# Side-chain replacements in a minibinder against a polyketide cyclase family protein

The target is a Mycobacteriales protein annotated as "polyketide cyclase / dehydrase and lipid transport", or possibly one domain of it. Its site combines an exposed strand, neighboring loops and a largely hydrophobic helical patch.

Target sequence: MTQTVTVSRHVRCPLEESSNFVTDPHQLIPQVSTFSRCRFVKSRADGELWDVYMDGGTIQLGGRVLIAPPRGSLLKWRSVQGTRHSFTALVEPDGDGSRLTLSLTFSTKGLGLARLSEWIGRGLVNRNLEAAAEEIRHHLEFER

Starting minibinder, 75 residues: DEDDIELAFVVKLLENGEFFIQIFPAGEDPFSKDSLRFYAHNKKGLKELKKLIKESTKNPKTLKNLDKAFGKVLN

In silico complex, binder last:
């Protein structure tokens, strides 16, 4: 089963400033408290390898990802090891500010773990993305 | 609600006292693209994950594999 969780926020910050922050994983990732154990591993020609984790209290869901070089106002990563998933952070124009959209797609294909998959989607990913979007919005509006 | 296929588990105690857990289709590479990876901060977290898995499958072979792999580190 493949699930996608998407959250969106208007941000009272001009597009360029929002984009510069969001597309740099070295700025973005430390600002998001739910990614507290995430760390840079190394650079490659096709992007950066990172260990990423999503906090669920006593349990974390995690793995290694390749974060692609930024393209416009888009940050994107794909799993290379561990839990199969992809993530995007996109910034677009929105009135006199910007609109932040965070999306995470994950798959439990072939595992059939319905309750665990539900816990990941509703009990982990949705809450973590909502918190992350709010933390990013707060940073861009009040801490820049 | 897919086929309830047989799953296998790797569970290891790490040097920092946390637990590493990999869930994958039985007979496949534990680190395949179809795997799930968890970390548990302590035995409580490991027991919570075991319970979630146990409640997610009816496959008797998966349940046997679960008890064996988690039992090795939970005593």
């Amino acid at each position: 089963m493949t699930q996608t969780v998407t959250v969106s926020r208007h941000v009272r910050c001009p597009l360029e400033e929002s984009s510069n922050f969001v597309t740099d994983p070295h700025q973005l990732i430390p600002q998001v408290s739910t990614f507290s154990r995430c760390r840079f591993v190394k650079s490659r020609a096709d992007g950066e390898l990172w260990d990423v984790y999503m906090d669920g209290g006593t349990i974390q869901l995690g793995g290694r990802v390749l974060i692609a070089p930024p393209r416009g106002s888009l940050l994107k990563w794909r799993s290379v090891q561990g839990t199969r998933h992809s993530f995007t952070a996109l910034v677009e124009p929105d009135g006199d500010g910007s609109r932040l959209t965070l999306s995470l797609t994950f798959s439990t294909k072939g595992l059939g773990l319905a309750r665990l998959s539900e816990w990941i989607g509703r009990g982990l990913v949705n809450r973590n993305l909502e918190a992350a979007a709010e933390e990013i919005r707060h940073h861009l509006e009040f801490e820049r | 609600d897919e086929d309830d296929i047989e799953l296998a588990f790797v569970v290891k105690l790490l040097e920092n006292g946390e637990f590493f857990i990999q869930i994958f289709p039985a007979g496949e590479d534990p680190f395949s693209k179809d795997s799930l990876r968890f970390y548990a901060h302590n035995k409580k977290g490991l027991k919570e994950l075991k319970k979630l898995i146990k409640e997610s499958t009816k496959n008797p072979k998966t349940l046997k594999n679960l008890d064996k792999a988690f039992g090795k580190v939970l005593n």

At the start, the binder's third strand and the loop after it pair with the backbone of target Thr58, Gln60 and Gly62, while binder leucines meet target Leu111, Leu113, Leu116 and Trp119. All structures and binding effects here are calculated, and confirming them would take experiments. Each round modifies the best design so far, called the parent, and is judged against it.

## The second strand and outlying loops

In round 1, p.Gln22Ala/p.Phe24Val is computed to be about neutral, and the parent stays. Binder position 22 has no stable target contact with either side chain, and position 24 only grazes target Leu111. Shortening these residues probably removes little from the interface.

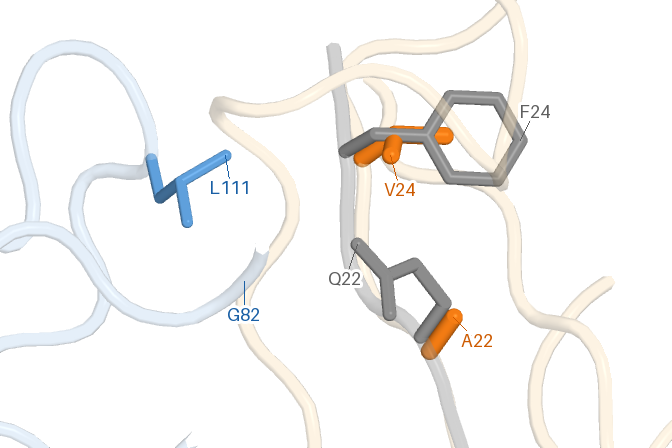
Replacements p.Gln22Ala/p.Phe24Val near target Gly82 and Leu111, with old side chains gray, new ones orange and target residues blue. Each close-up shows one of several predicted models, with close polar atoms joined by dashes; the description keeps to bonds found in a majority of the models.

Round 2, p.Asn16Ser/p.Glu18Asp, leaves the prediction essentially unchanged and is not adopted. Neither residue at binder position 16 engages the target. Binder Asp18 keeps the salt bridge that glutamate makes with target Arg37, suggesting that either length of acidic side chain can serve.

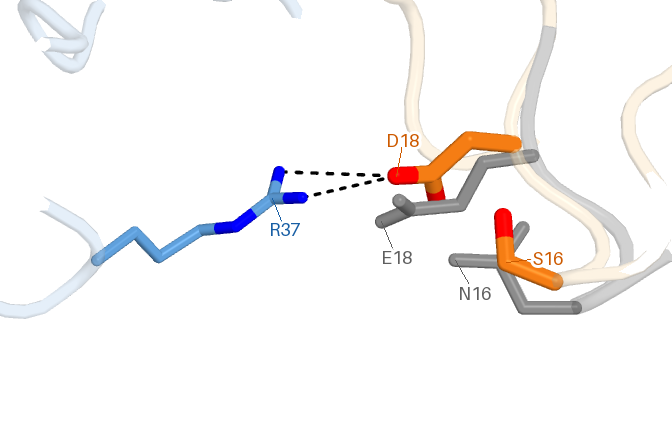
Replacements p.Asn16Ser/p.Glu18Asp with target Arg37.

In round 3, p.Lys58Ser gives a predicted gain and becomes the parent. This binder loop position makes no lasting contact with the target before or after, so the contacts do not explain the improvement.

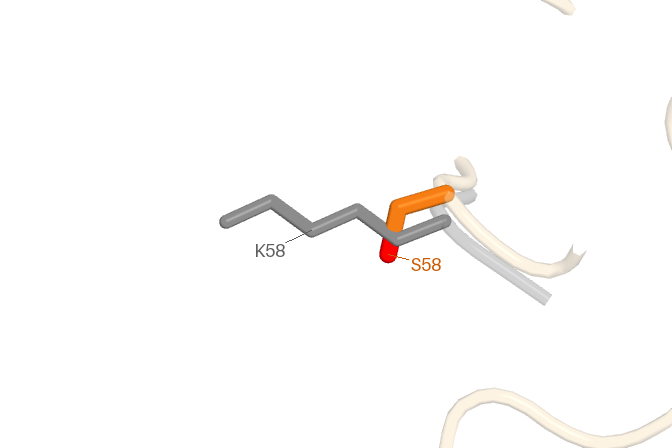
Replacement p.Lys58Ser, with no target residue near enough to draw.

## The paired strand and its surroundings

The predicted effect of p.Ile23Phe/p.Arg37Val in round 4 is negative, and the pair is dropped. On the binder's second strand, Phe23 settles against target Leu113 and Leu116, which isoleucine only brushes. On the third strand, Val37 lacks arginine's packing with target Gln81 and its backbone pairing with Gly62. That loss may outweigh the added hydrophobic contact, though the replacements are not tested separately.

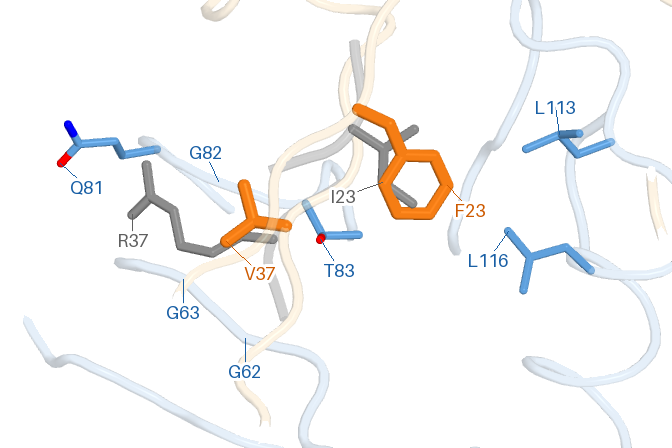
Replacements p.Ile23Phe/p.Arg37Val with target Gly62, Gln81, Thr83, Leu113 and Leu116.

Round 5, p.Phe24Asp/p.Arg37Gln, is computed to be favorable, and both replacements enter the parent. Binder Gln37 preserves the backbone hydrogen bonds to target Gly62 and Thr83 and, while giving up packing on Gln81, adds a hydrogen bond to Tyr53. Binder position 24 remains marginal to target Leu111. The glutamine amide is therefore the likelier contributor, although this is an inference.

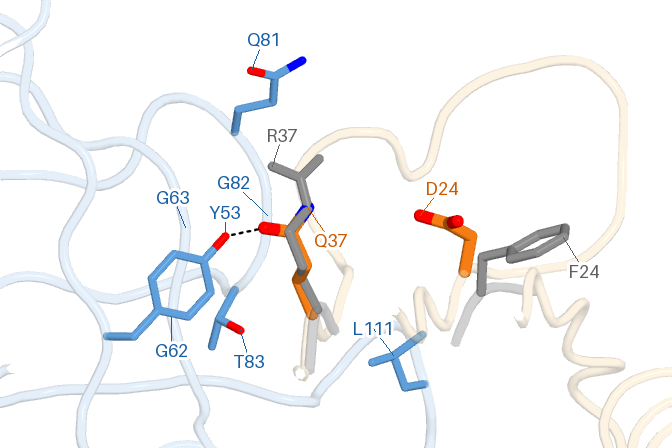
Replacements p.Phe24Asp/p.Arg37Gln with target Tyr53, Gly62, Thr83 and Leu111.

With p.Asp1Pro/p.Leu49Phe, round 6 produces a large predicted loss and is discarded. Binder residue 1 has no steady partner in either form. In the first helix, Phe49 keeps leucine's contact with target Ile59 and also reaches Leu116, but elsewhere binder Ser35 loses its backbone pairing with target Arg84. The bulkier ring may shift how the binder sits.

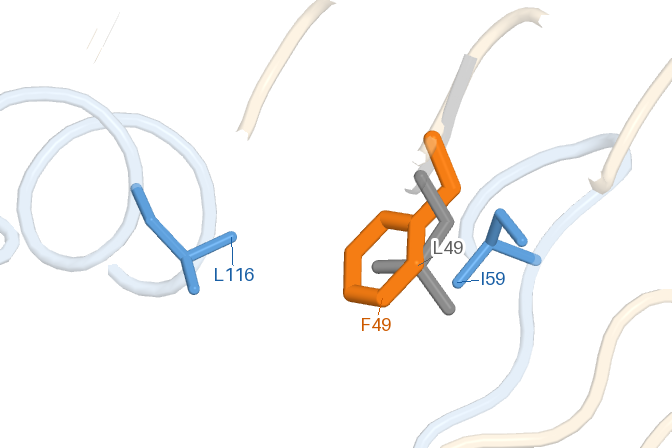
Replacement p.Leu49Phe with target Ile59 and Leu116.

Round 7 introduces p.Ile5Glu/p.His41Pro, whose predicted effect is strongly negative. In the parent, which is retained, Ile5 rests on target Gly110, and His41 hydrogen bonds with target Gly57, Thr58 and Gln60. The variant cannot be placed reliably on the target. Proline has no backbone NH and could disrupt the pairing with Thr58, though the new charge at binder position 5 may also matter.

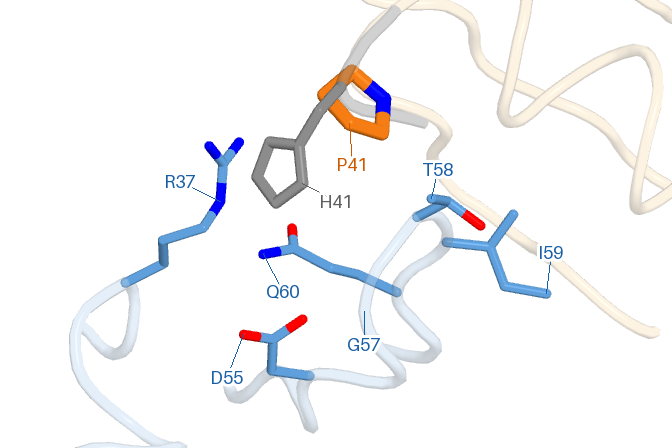
Replacement p.His41Pro with target Gly57, Thr58 and Gln60.

In round 8, p.Leu36Arg alone causes a large predicted loss and is rejected. Leu36, on the binder's third strand, lies against target Thr108, Leu111 and Ile120. Arginine keeps Leu111 but otherwise turns to target Gly82 and Thr83, hydrogen bonding to the Gly82 backbone. The new polar contact apparently cannot compensate for putting a charged group where a hydrophobic one fits.

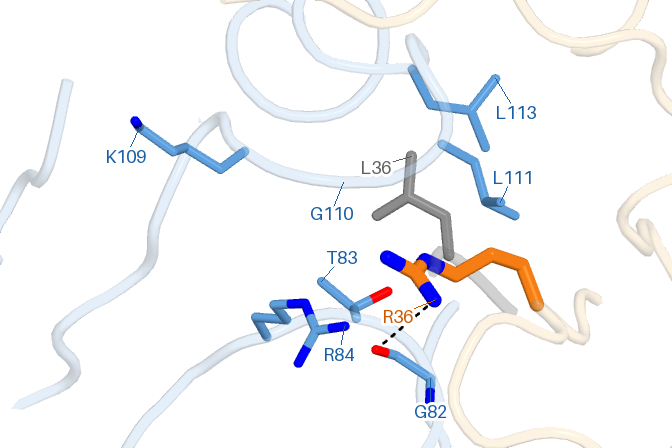
Replacement p.Leu36Arg with target Gly82, Thr83 and Leu111.

## The charged rim and the hydrophobic center

Round 9, p.Glu18Leu/p.Lys33Leu, is computed to be highly unfavorable, so the parent stands. Binder Leu18 cannot form glutamate's salt bridge with target Arg37 and merely skims Gln60. Binder Leu33 loses lysine's packing against target Arg84, and the bond from binder Gln37 to target Tyr53 also disappears. Nonpolar residues seem poorly matched to this arginine-bearing rim, but the cost cannot be assigned to either one.

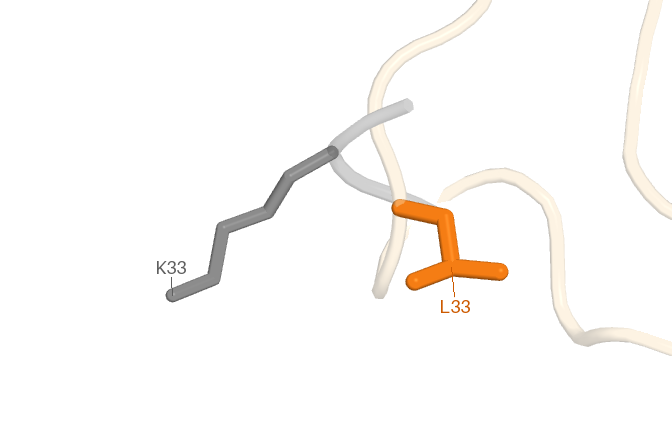
Replacement p.Lys33Leu, with the old binder superimposed on the new pose and no target residue near enough to draw.

For p.Ile5Phe/p.Phe38Tyr in round 10, the result is a large predicted loss, and neither is kept. Binder residue 5 moves from target Gly110 to Leu111. Binder Tyr38 retains phenylalanine's contacts with target Ile59 and Leu61 and adds Leu116. Its hydroxyl may be costly to bury among these aliphatic side chains, although Phe5 could share responsibility.

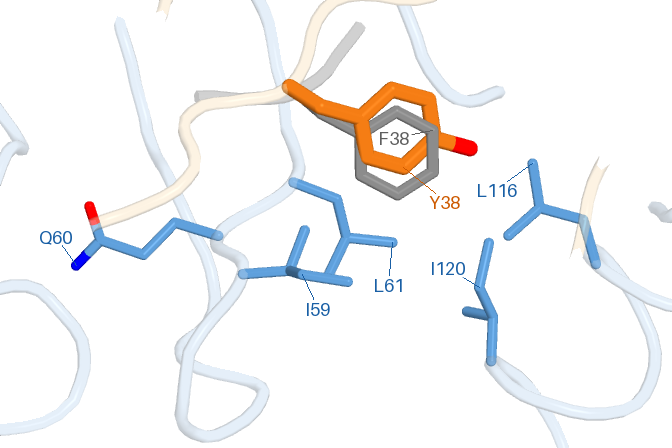
Replacement p.Phe38Tyr with target Ile59, Leu61 and Leu116.

Round 11 tests p.Pro25Tyr/p.Lys33Ser, with a strongly negative predicted effect that leaves the parent in place. Pro25, on the binder's second strand, contacts target Leu111; tyrosine extends this to Gly110 and hydrogen bonds to the Lys109 backbone. Binder Ser33 gives up target Arg84 and scarcely reaches Gly82. Losing proline's rigidity or lysine's reach might outweigh the added contacts.

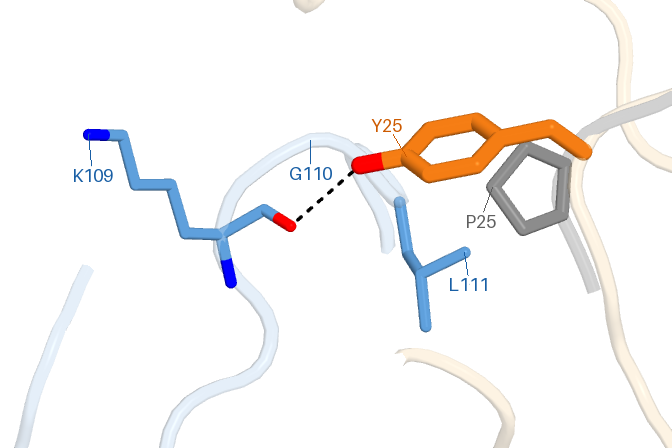
Replacement p.Pro25Tyr with target Lys109, Gly110 and Leu111.

The single replacement p.Phe38Leu in round 12 brings a large predicted loss and is set aside. Binder Phe38 spans target Ile59 and Leu61, whereas leucine reaches only Leu61. Hydrogen bonds from binder Ser35 and Gln37 to target Arg84 and Tyr53, respectively, are also lost. Hydrophobicity alone appears insufficient here, and the ring's breadth probably helps seat the strand.

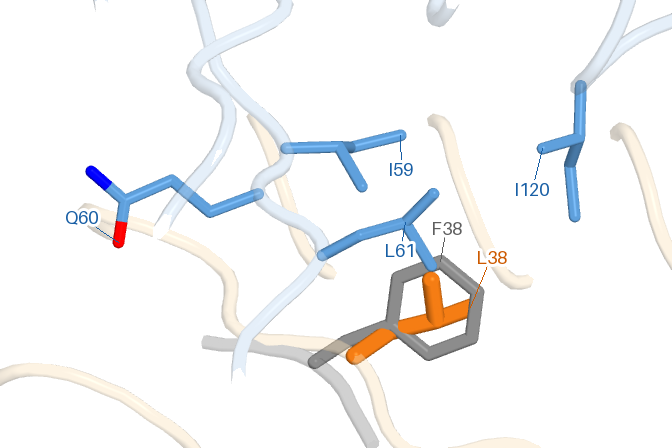
Replacement p.Phe38Leu with target Ile59, Leu61 and Ile120.

In round 13, p.Leu36Ser is computed to be very unfavorable and is not carried forward. Binder Leu36 contacts target Thr108, Leu111 and Ile120, but the serine variant yields no dependable bound arrangement. With both a small polar residue and a long charged one faring badly, this position appears to need nonpolar bulk.

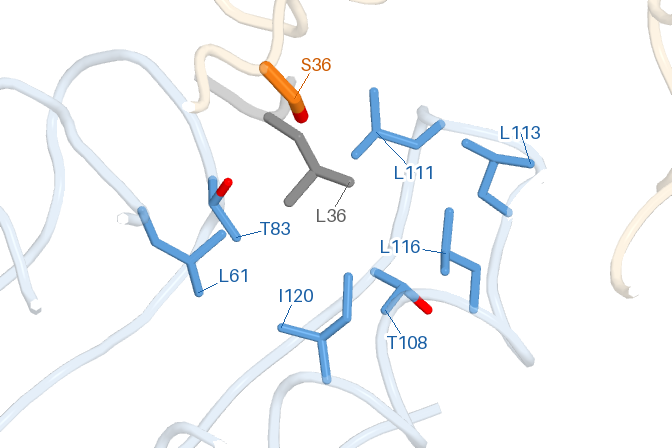
Replacement p.Leu36Ser with target Thr108, Leu111 and Ile120.

## The loops flanking the third strand

Round 14, p.Asp24Phe/p.His41Leu, yields a predicted gain and supplies the new parent. Binder position 24 returns to phenylalanine, still at the fringe of target Leu111. Binder Leu41 gives up histidine's hydrogen bonds to target Gly57 and Gln60 but keeps both backbone pairing and packing with Thr58. The lost bonds thus seem dispensable, although the contacts do not reveal which replacement provides the gain.

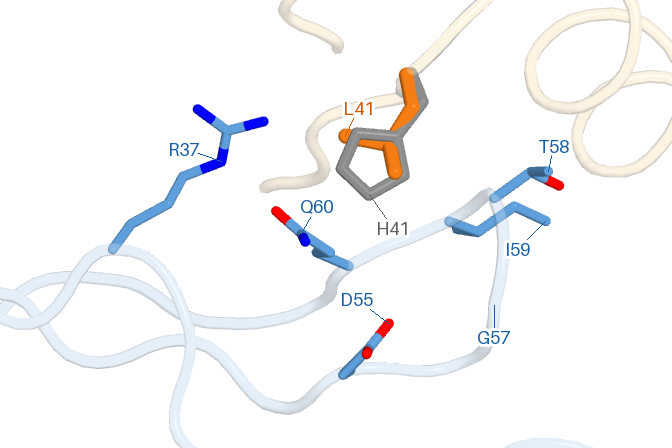
Replacement p.His41Leu with target Gly57, Thr58 and Gln60.

The predicted effect of p.Phe38Tyr/p.Asn42Gln in round 15 is strongly negative, and the parent is unchanged. Binder Tyr38 meets target Ile59, Leu61 and Leu116, just as Phe38 now does, while Gln42 loses asparagine's faint contact with target Thr58. Binder Leu36 also leaves target Thr108. An unwelcome hydroxyl is again plausible, though not isolated.

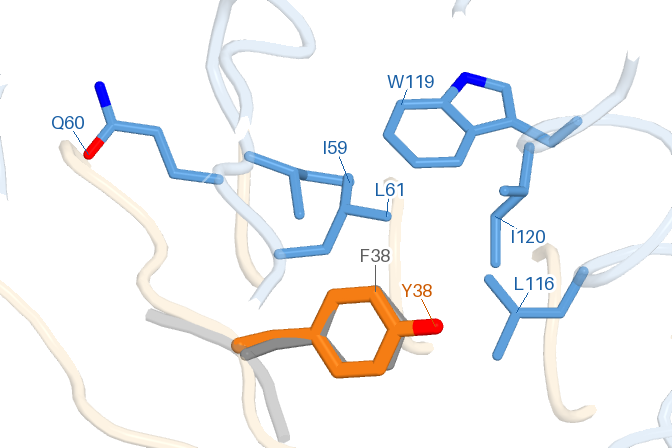
Replacement p.Phe38Tyr with target Ile59, Leu61, Leu116 and Trp119.

In round 16, p.Glu2Val/p.Phe31His gives a predicted loss and is dropped. Binder position 2 loses only a glancing contact with target Met1. In the loop before the third strand, His31 exchanges phenylalanine's packing against target Gln81 for a hydrogen bond. That may be a poor trade where water can compete for polar groups, but an effect of Val2 is not excluded.

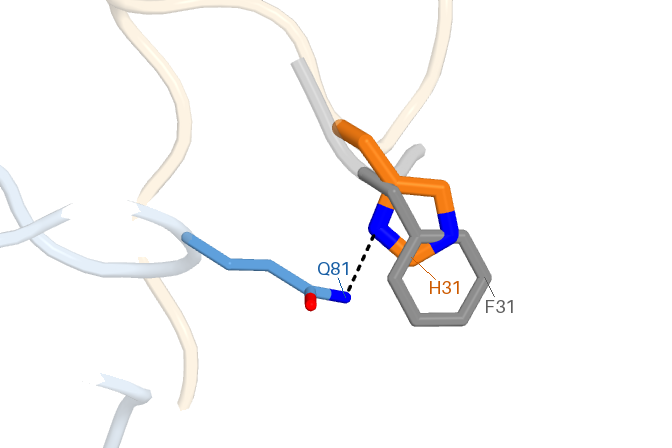
Replacement p.Phe31His with target Gln81.

## The helical patch and adjoining strand contacts

Round 17, p.Pro25Phe/p.Leu52Ile, is computed to be highly unfavorable and is rejected. Binder Phe25 adds target Gly110 to proline's contact with Leu111, and Ile52 adds target Arg115 to leucine's contacts with Leu116 and Trp119. Meanwhile, binder Phe31 separates from target Gln81, and Gln37 loses its bond to target Tyr53. A large ring at 25 or a beta-branched residue in the helix may disturb the overall fit.

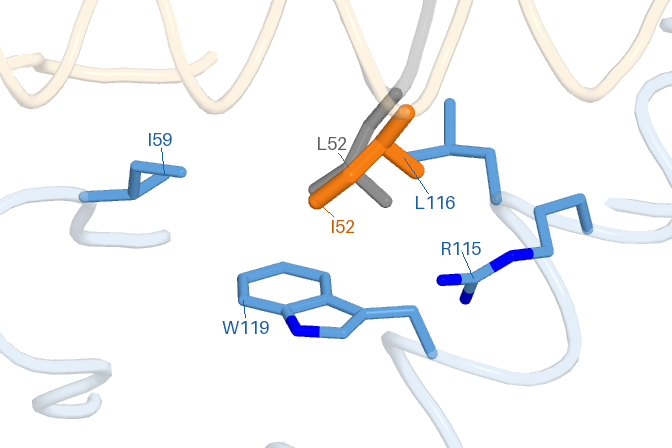
Replacement p.Leu52Ile with target Arg115, Leu116 and Trp119.

With p.Ser56Ile, round 18 shows a large predicted loss, so serine stays. Ser56, in the binder's first helix, touches target Leu113 and hydrogen bonds to the Leu116 backbone. Isoleucine contacts target Leu113, Arg115 and Leu116 but has no hydroxyl to offer. Even beside a hydrophobic patch, a small residue that satisfies a backbone polar group appears preferable to extra bulk.

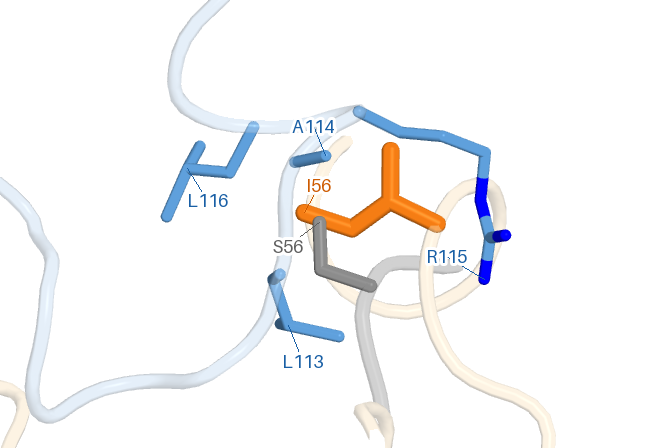
Replacement p.Ser56Ile with target Leu113, Arg115 and Leu116.

In round 19, p.Asp34Trp/p.Phe38Tyr has a strongly negative predicted effect and is not adopted. The parent's Asp34 forms a salt bridge with target Arg84, and its Phe38 lies on target Ile59, Leu61 and Leu116. No trustworthy model of the variant complex emerges. Removal of the charge pair, tryptophan's size and the tyrosine hydroxyl are all possible causes.

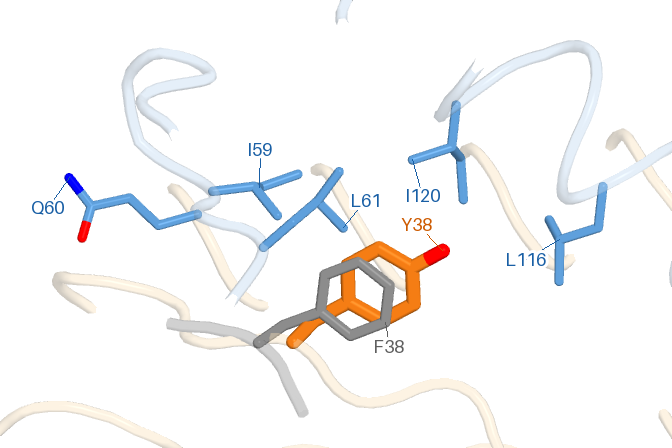
Replacement p.Phe38Tyr with target Ile59, Leu61, Leu116 and Ile120.

## The interface as a whole

The best design comes from round 14 and represents a large predicted gain over the start. It carries p.Arg37Gln/p.His41Leu/p.Lys58Ser, position 24 having reverted, and its interface is modelled with confidence.

Final sequence: DEDDIELAFVVKLLENGEFFIQIFPAGEDPFSKDSLQFYALNKKGLKELKKLIKESTSNPKTLKNLDKAFGKVLN

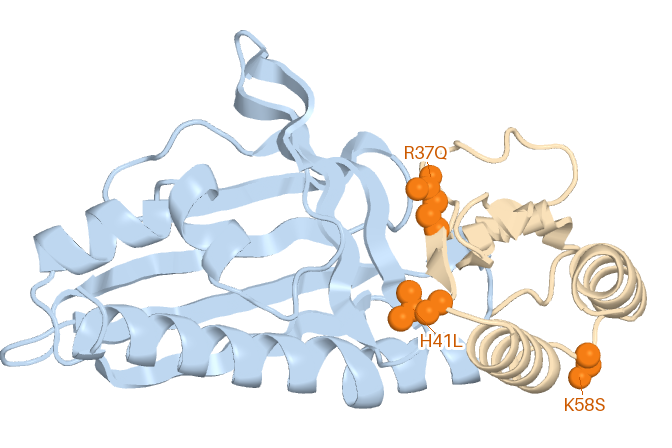
The final complex, with the target pale blue, the binder pale orange and side chains that differ from the start as orange spheres.

The predictions favor a binder whose residues 37, 39 and 41 pair through their backbones with target Gly62, Gln60 and Thr58. The clearest side-chain preferences, each supported by single replacements, are nonpolar leucine at binder position 36 against target Thr108 and Leu111, phenylalanine at 38 across target Ile59 and Leu61, and serine at 56 beside the target Leu116 backbone. Serine is also favored over lysine at binder position 58, for no evident contact reason.

Paired replacements give more tentative support to a hydrogen-bonding glutamine at binder position 37, leucines at 41, 49 and 52, proline at 25, phenylalanine at 31, and acidic residues at 18 and 34 facing target Arg37 and Arg84. The predictions disfavor arginine or serine at binder position 36, leucine at 38 and isoleucine at 56, and probably also tyrosine at 38, proline at 41 and aromatic residues at 25. Overall, they favor preserving the strand pairing and its close hydrophobic fit over enlarging side chains to reach more of the target.